Researcher: A glutamate on a loop of our target, the cyclin-dependent kinases regulatory subunit from Rhizopus microsporus, sits beside a patch of aromatic and aliphatic side chains.

The target sequence is: MERVQKQKDVLDYEDKITYSSRYFDDIYEYRHVILPLEIARWLPHHGLMTEEECRALGVSQSVGWQHYMVHAPEPHILLFRRERDFLKKYPELAEKMKEEQEAKKREKEEELIKPRERDESMTTLSESSNAKPDAFVPEKP

The starting binder, a nanobody, is: EVQLVESGGGVVQPGGSLRLSCVASRITIGDNPMAWYRQTPGNQRDWLATILGLSLKLYADSVKGRFTVSRDNAKNTVYLQMNSLRPEDTALYYCRDSNHDYWGQGTLVTVSS

Structure prediction before any mutation:
Amino acid sequence: MERVQKQKDVLDYEDKITYSSRYFDDIYEYRHVILPLEIARWLPHHGLMTEEECRALGVSQSVGWQHYMVHAPEPHILLFRRERDFLKKYPELAEKMKEEQEAKKREKEEELIKPRERDESMTTLSESSNAKPDAFVPEKP
Amino acid sequence: EVQLVESGGGVVQPGGSLRLSCVASRITIGDNPMAWYRQTPGNQRDWLATILGLSLKLYADSVKGRFTVSRDNAKNTVYLQMNSLRPEDTALYYCRDSNHDYWGQGTLVTVSS
Repeated sequence: MERVQKQKDVLDYEDKITYSSRYFDDIYEYRHVILPLEIARWLPHHGLMTEEECRALGVSQSVGWQHYMVHAPEPHILLFRRERDFLKKYPELAEKMKEEQEAKKREKEEELIKPRERDESMTTLSESSNAKPDAFVPEKP
Repeated sequence: EVQLVESGGGVVQPGGSLRLSCVASRITIGDNPMAWYRQTPGNQRDWLATILGLSLKLYADSVKGRFTVSRDNAKNTVYLQMNSLRPEDTALYYCRDSNHDYWGQGTLVTVSS
């Protein structure tokens, strides 16, 4: 029930998420992502999110971004960093992580579509699930 | 077309201070994320500071504690207060609208004895 409402809010408002360009220091590259209120209500009360948790809120970006800090007065401004030039330094790892993220997304979509009771002795439910390809938003250089 | 115009650069001794200004035209800064960068010849632009939202200010480690970013929305202007300047702070300083990839032409800061 709460999961269904969260998914609806994400689907309805993910196009309103704002993504910054990257900025850099000697060690890290950074970006911030601003959530609309309809999605921000689903933020955890305290603490940092995993990459998977951020994607569950509709954040669409390349792999390896770490949610590294919470600005408590404005928690809807998500602050991300990863090692500078991460995708260039680790192209094979990044591709593997991307494949894993896509596989997890397909599994979650199939779980939402499948009937909860898999039948047993009941009438067979014929419902085919289809994994939608998910393209990550390209980051600006 | 949108323009960002930096000013306030100049020559200052080590330990000195300068305040840079960035005035926007044809766009209202409002709460847009605005950033300061600097560049030396032959190098990429280095991020220094970002101001966004109501109160969020972010700084690169090399300038934290010495530089302060701020803005005045009534004047459509972003500032960079630079204190305790060092010779390695010598660079061309740019402001940027982080959402729209707009850059100014830069203002030169020279720190030398």

Modeller: All structures and outcomes here are computed, so experiments might disagree. Numbering runs sequentially along each chain, without an antibody scheme. The binder's CDR2 loop meets that glutamate, Glu74, and the target's His32, His71, Ile77 and Leu79. Its framework residue Trp47 rests against the target's Tyr23, Phe24 and Tyr30.

Researcher: The first step is Leu54Lys. The binder's leucine lies against Glu74 and hydrogen-bonds to it through the backbone. Upgrade or downgrade?

Modeller: A predicted upgrade, so this becomes the parent sequence. Lysine keeps those contacts, although the pose shifts and the binder's Pro33 leaves the target's His32. Its long chain can pack like leucine, and its positive charge probably suits the acidic neighbour.

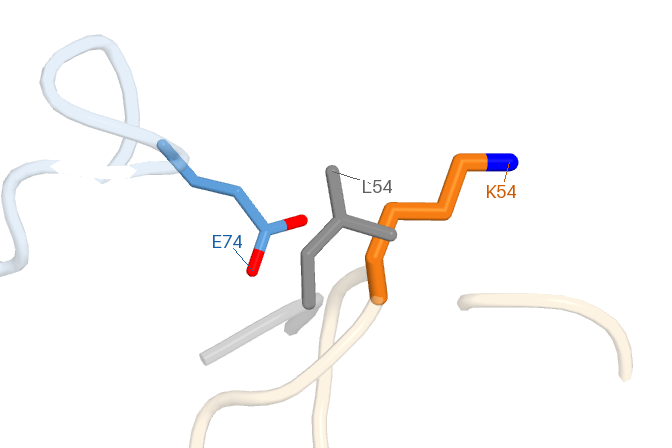
Leu54Lys beside the target's Glu74, with the old side chain gray, the new one orange and target residues blue. These views use one predicted model apiece and draw its polar contacts as dashes; a bond that most other predictions lack is treated as absent in the text.

Researcher: Will Ser55Gln with Arg96Pro let the binder engage more strongly? Ser55 hydrogen-bonds to the target's His71 and, through the backbone, to Glu74. Arg96, in CDR3, starts out hydrogen-bonded to the target's Ser21.

Modeller: No, far less strongly in the prediction, and no reliable pose emerges. Glutamine may be too long, or proline may distort CDR3; the pair doesn't separate these.

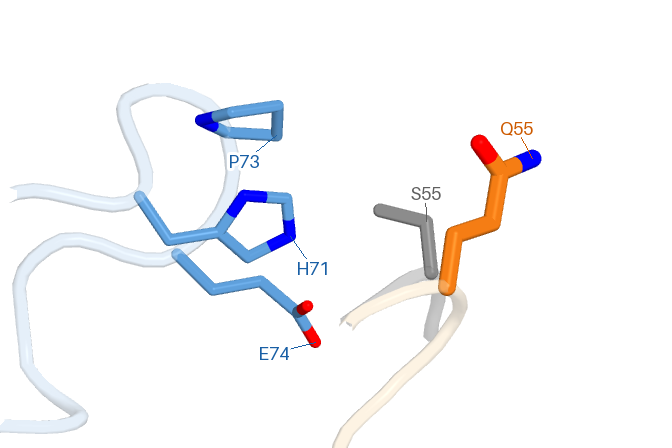
Ser55Gln with the target's His71, Pro73 and Glu74.

Researcher: Take Ser55Asp alone, replacing the hydroxyl beside His71. Beneficial, detrimental or neutral?

Modeller: Predicted to be severely detrimental, with no trustworthy placement. Aspartate is larger than serine and would bring negative charge near Glu74, either of which could disrupt the hydrogen bonding.

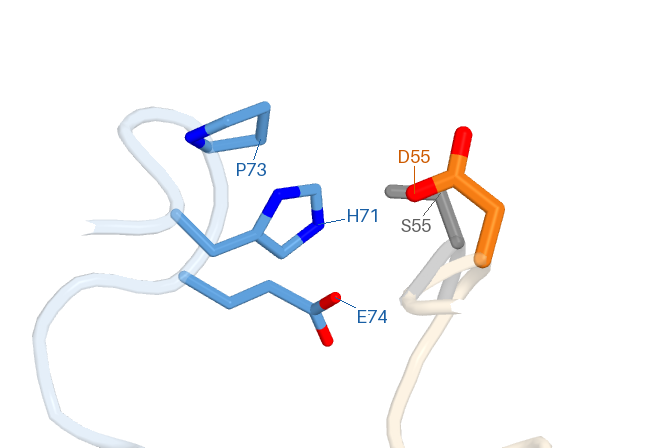
Ser55Asp laid onto the earlier pose, by the target's His71, Pro73 and Glu74.

Researcher: How would binding shift with Ser55Pro, at that same link to His71 and Glu74?

Modeller: It is expected to weaken greatly, leaving the pose uncertain. Proline has neither a hydroxyl nor a backbone NH to donate, and its ring may bend the loop unfavorably.

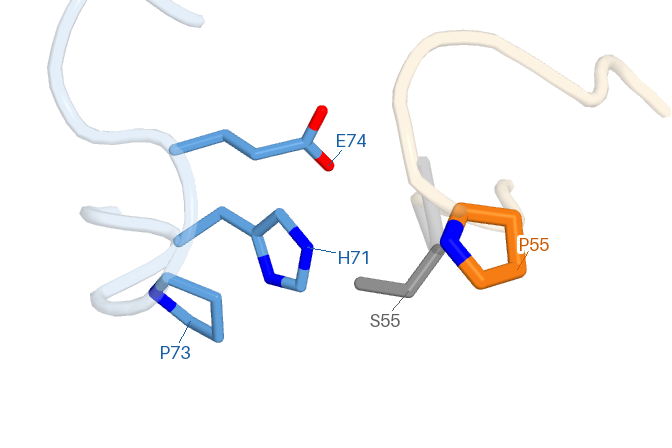
Ser55Pro laid onto the earlier pose, by the target's His71, Pro73 and Glu74.

Researcher: The binder's Leu56 nestles against the target's His71, Ile77 and Leu79. Is Leu56Asn harmful or helpful?

Modeller: Neither, apparently: predicted binding is about level, and the parent stays. However, the binder adopts a different pose, where asparagine only grazes the target's Glu100 and Lys104. That doesn't show that the original greasy patch accepts a polar residue.

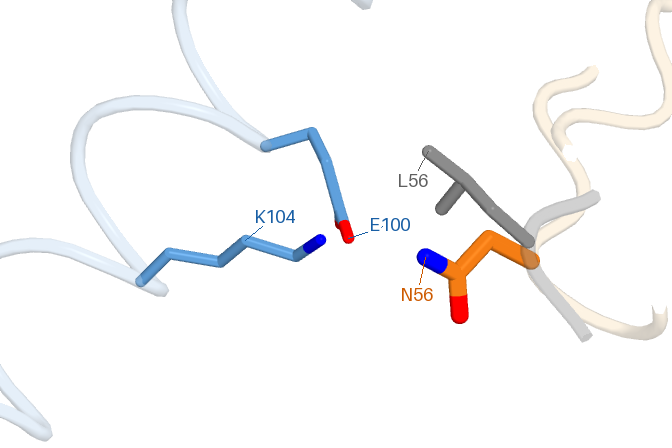
Leu56Asn near the target's Glu100 and Lys104, with the old binder laid onto the new pose.

Researcher: Does Lys54Glu strengthen or weaken the complex? The lysine lies along the target's Glu74, with a backbone hydrogen bond.

Modeller: It weakens the modelled complex greatly, and no convincing pose remains. Two carboxylates side by side would likely repel.

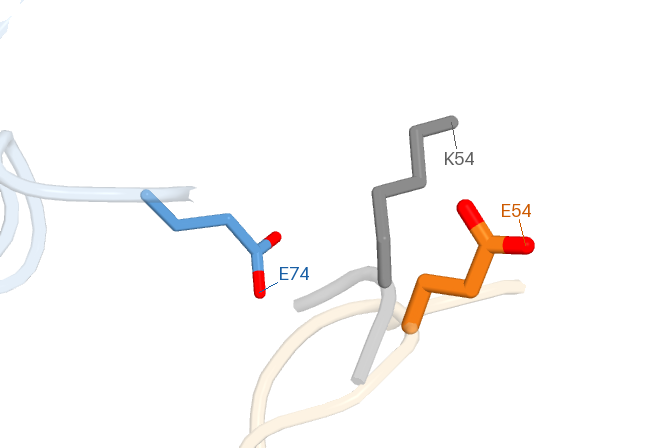
Lys54Glu laid onto the earlier pose, beside the target's Glu74.

Researcher: The binder's Gly53 only brushes the target's Glu74 and Ile77. Is Gly53Phe an upgrade or a downgrade?

Modeller: A large predicted downgrade, with no dependable pose. Light contact needn't mean spare room: the ring may crowd the target, or the loop may need backbone angles that favor glycine.

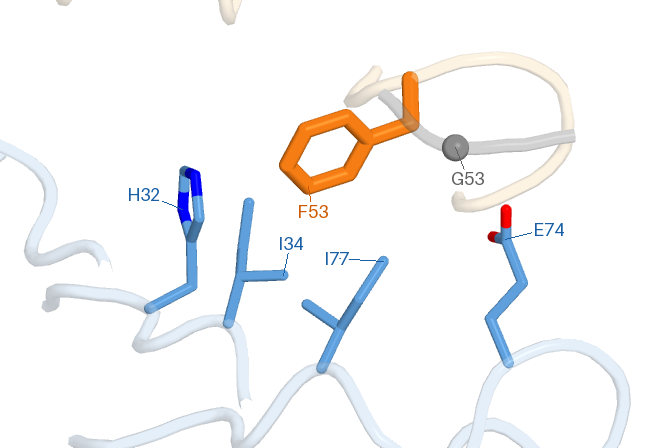
Gly53Phe with the target's His32, Ile34, Glu74 and Ile77.

Researcher: Will Ser55Asn, swapping the serine bonded to His71 and Glu74 for an amide, give stronger engagement?

Modeller: No, it is predicted to be weaker. The pose shifts, and asparagine makes only faint contact with His71 and Glu74. An amide can form hydrogen bonds, but it probably reaches too far to reproduce serine's geometry.

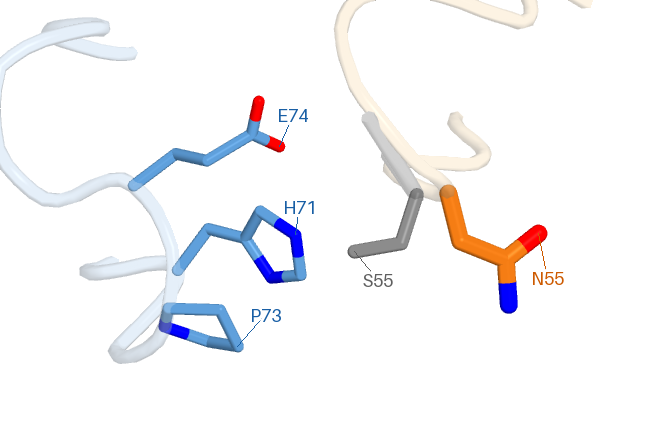
Ser55Asn with the target's His71, Pro73 and Glu74.

Researcher: This step combines Lys57Thr and Asn99Lys. Lys57, in CDR2, has no lasting target contact, while Asn99, in CDR3, skims the target's Thr18. Which label fits: beneficial, detrimental or neutral?

Modeller: Beneficial, by prediction, and both mutations join the parent sequence. Neither new residue touches the target consistently, so contacts don't explain the gain, and neither mutation can be credited alone.

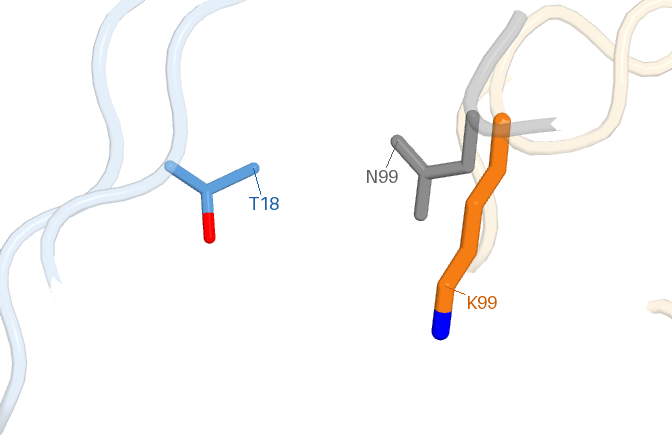
Asn99Lys with the target's Thr18.

Researcher: How would binding shift with Ser55Val and Leu56Ile? They replace the serine bonded to His71 and Glu74, and the leucine against His71, Ile77 and Leu79.

Modeller: It would likely weaken sharply; the prediction finds no settled pose. Valine lacks the hydroxyl, and both newcomers branch close to the backbone, which could strain the loop. Their shares are unknown.

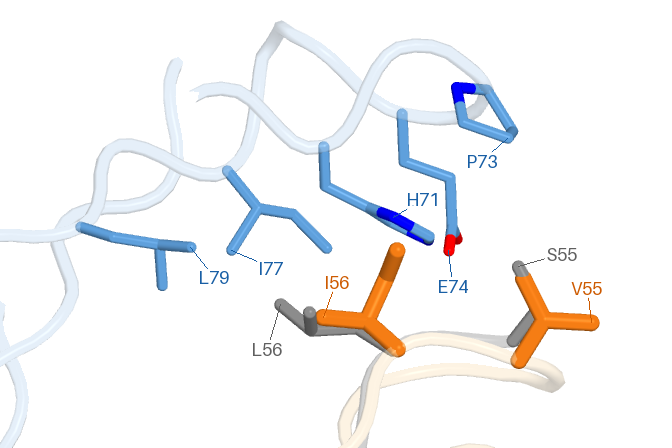
Ser55Val and Leu56Ile laid onto the earlier pose, by the target's His71, Glu74, Ile77 and Leu79.

Researcher: Is Gly53Asn with Leu56Ile harmful or helpful? The glycine sits lightly by Glu74 and Ile77, and the leucine covers His71, Ile77 and Leu79.

Modeller: Very harmful, the predictions suggest, with no credible pose. A side chain at 53 may again be the trouble, but isoleucine hasn't appeared alone and could contribute.

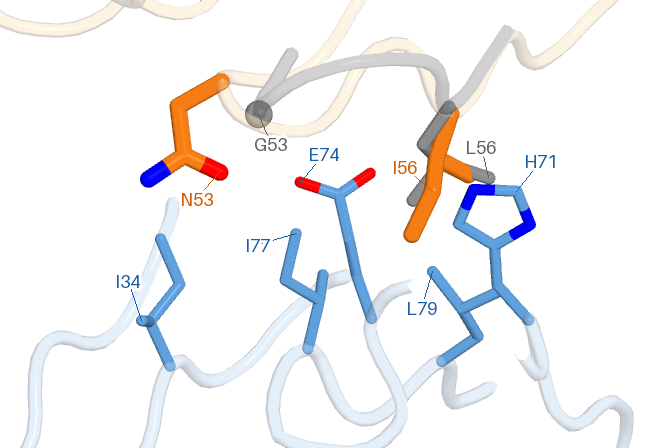
Gly53Asn and Leu56Ile laid onto the earlier pose, by the target's Ile34, His71, Glu74, Ile77 and Leu79.

Researcher: Does Gly53Met with Ser55Asn strengthen or weaken the complex? That changes the glycine near Glu74 and Ile77, plus the serine bonded to His71 and Glu74.

Modeller: It greatly weakens predicted binding, and the pose is unresolved. Ser55Asn alone cost less, which hints that methionine adds crowding, although that comparison used an earlier parent.

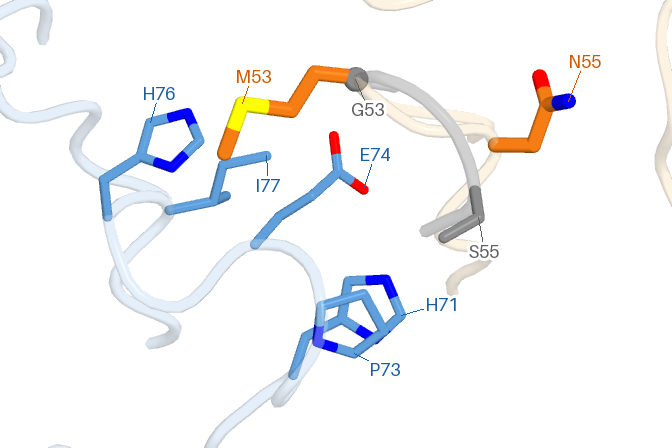
Gly53Met and Ser55Asn laid onto the earlier pose, by the target's His71, Glu74, His76 and Ile77.

Researcher: Ser55Gly removes the side chain from the residue linking His71 and Glu74. Upgrade or downgrade?

Modeller: A steep computed downgrade, without a reliable pose. Glycine adds no bulk, so smallness isn't enough. The hydroxyl itself probably matters, and extra flexibility may also loosen the loop.

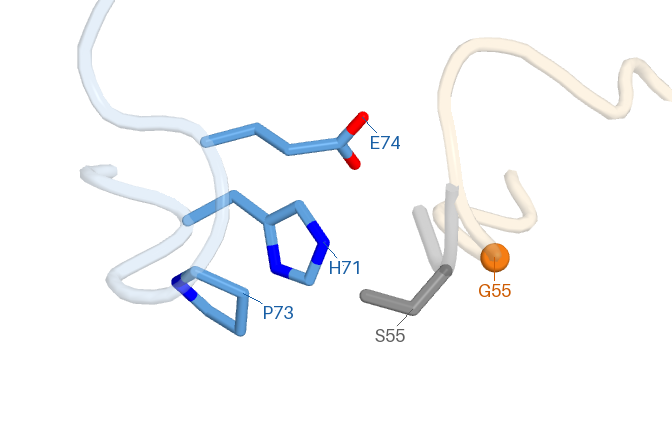
Ser55Gly with the target's His71, Pro73 and Glu74.

Researcher: Will Lys54Asn let the binder engage more strongly? Lysine supplies packing and a backbone hydrogen bond at Glu74.

Modeller: No, far less strongly, according to a prediction that yields no firm pose. Lost charge can't be the whole explanation, since uncharged leucine held a pose. Leucine and lysine both offer a hydrocarbon surface that asparagine largely lacks.

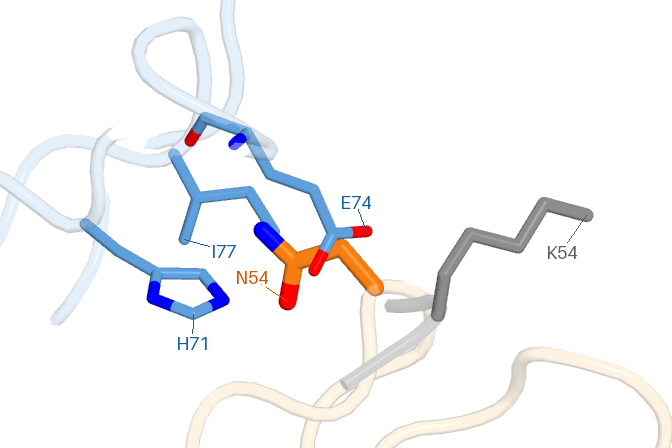
Lys54Asn laid onto the earlier pose, by the target's His71, Glu74 and Ile77.

Researcher: In the current parent, the binder's Arg96 makes only glancing contact with the target's Ser21. Is Arg96Asn beneficial, detrimental or neutral?

Modeller: Highly beneficial in the prediction, and it enters the parent sequence. Asparagine has no persistent target contact, so no new interaction explains this. Perhaps removing a bulky, charged side chain lets CDR3 settle better.

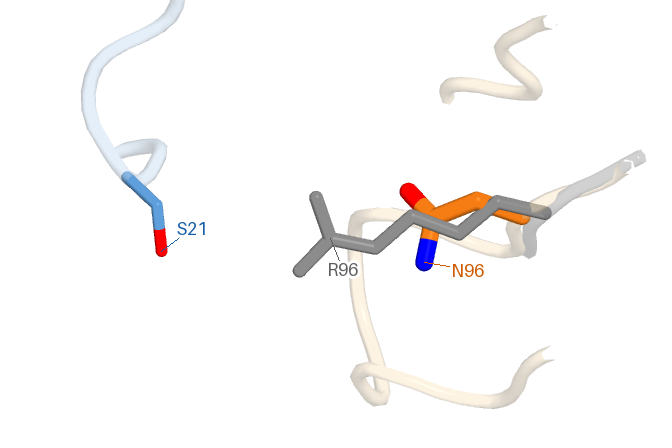
Arg96Asn with the target's Ser21.

Researcher: How would binding shift with Gly53Arg, replacing the glycine that just reaches Glu74 and Ile77?

Modeller: It is predicted to weaken drastically, with no believable pose. A positive charge near Glu74 isn't sufficient. As with phenylalanine, the side chain probably doesn't fit the space or the loop's shape.

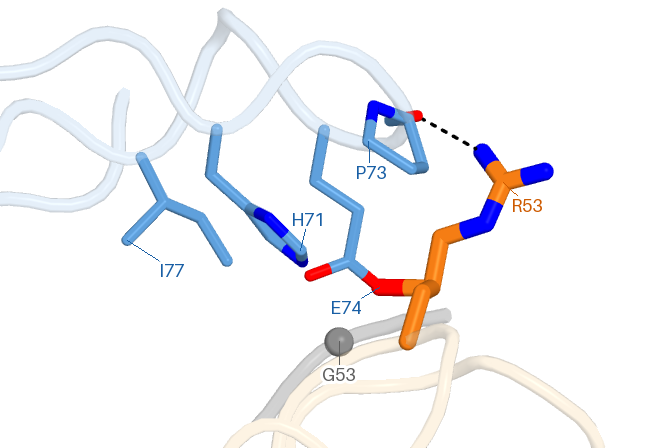
Gly53Arg with the target's His71, Pro73, Glu74 and Ile77.

Researcher: Which design comes out best overall?

Modeller: The one carrying Leu54Lys, Lys57Thr, Arg96Asn and Asn99Lys. Its predicted binding is far better than the starting binder's, and its interface is modelled with confidence.

Its sequence is: EVQLVESGGGVVQPGGSLRLSCVASRITIGDNPMAWYRQTPGNQRDWLATILGKSLTLYADSVKGRFTVSRDNAKNTVYLQMNSLRPEDTALYYCNDSKHDYWGQGTLVTVSS

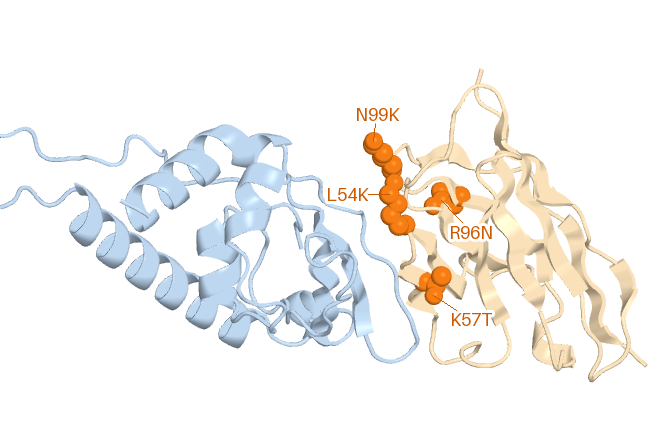
The whole final complex, with the target pale blue, the binder pale orange and side chains that differ from the start as orange spheres.

Researcher: So what does this target want from a binder?

Modeller: The predictions favor a closely fitted CDR2 against the target's His71 and Glu74. Binder position 55 prefers serine, hydrogen-bonded to His71 and through the backbone to Glu74. Position 54 prefers lysine, with a hydrocarbon stretch to lie along Glu74 and a complementary charge. Position 53 is best left as glycine.

Hydrophobic binder residues carry the rest of the modelled interface: Trp47 on the target's Tyr23 and Tyr30, Leu52 on His32 and Ile77, Leu56 on His71, Ile77 and Leu79, and Leu58 on Tyr23 and Leu79. Of these, only Leu56 was varied, and asparagine there gave similar predicted binding in another pose. Outside that core, the predictions favor asparagine over arginine at 96, and Thr57 with Lys99 as a pair. They argue against bulk at 53, glutamate or asparagine at 54, and giving up the serine at 55.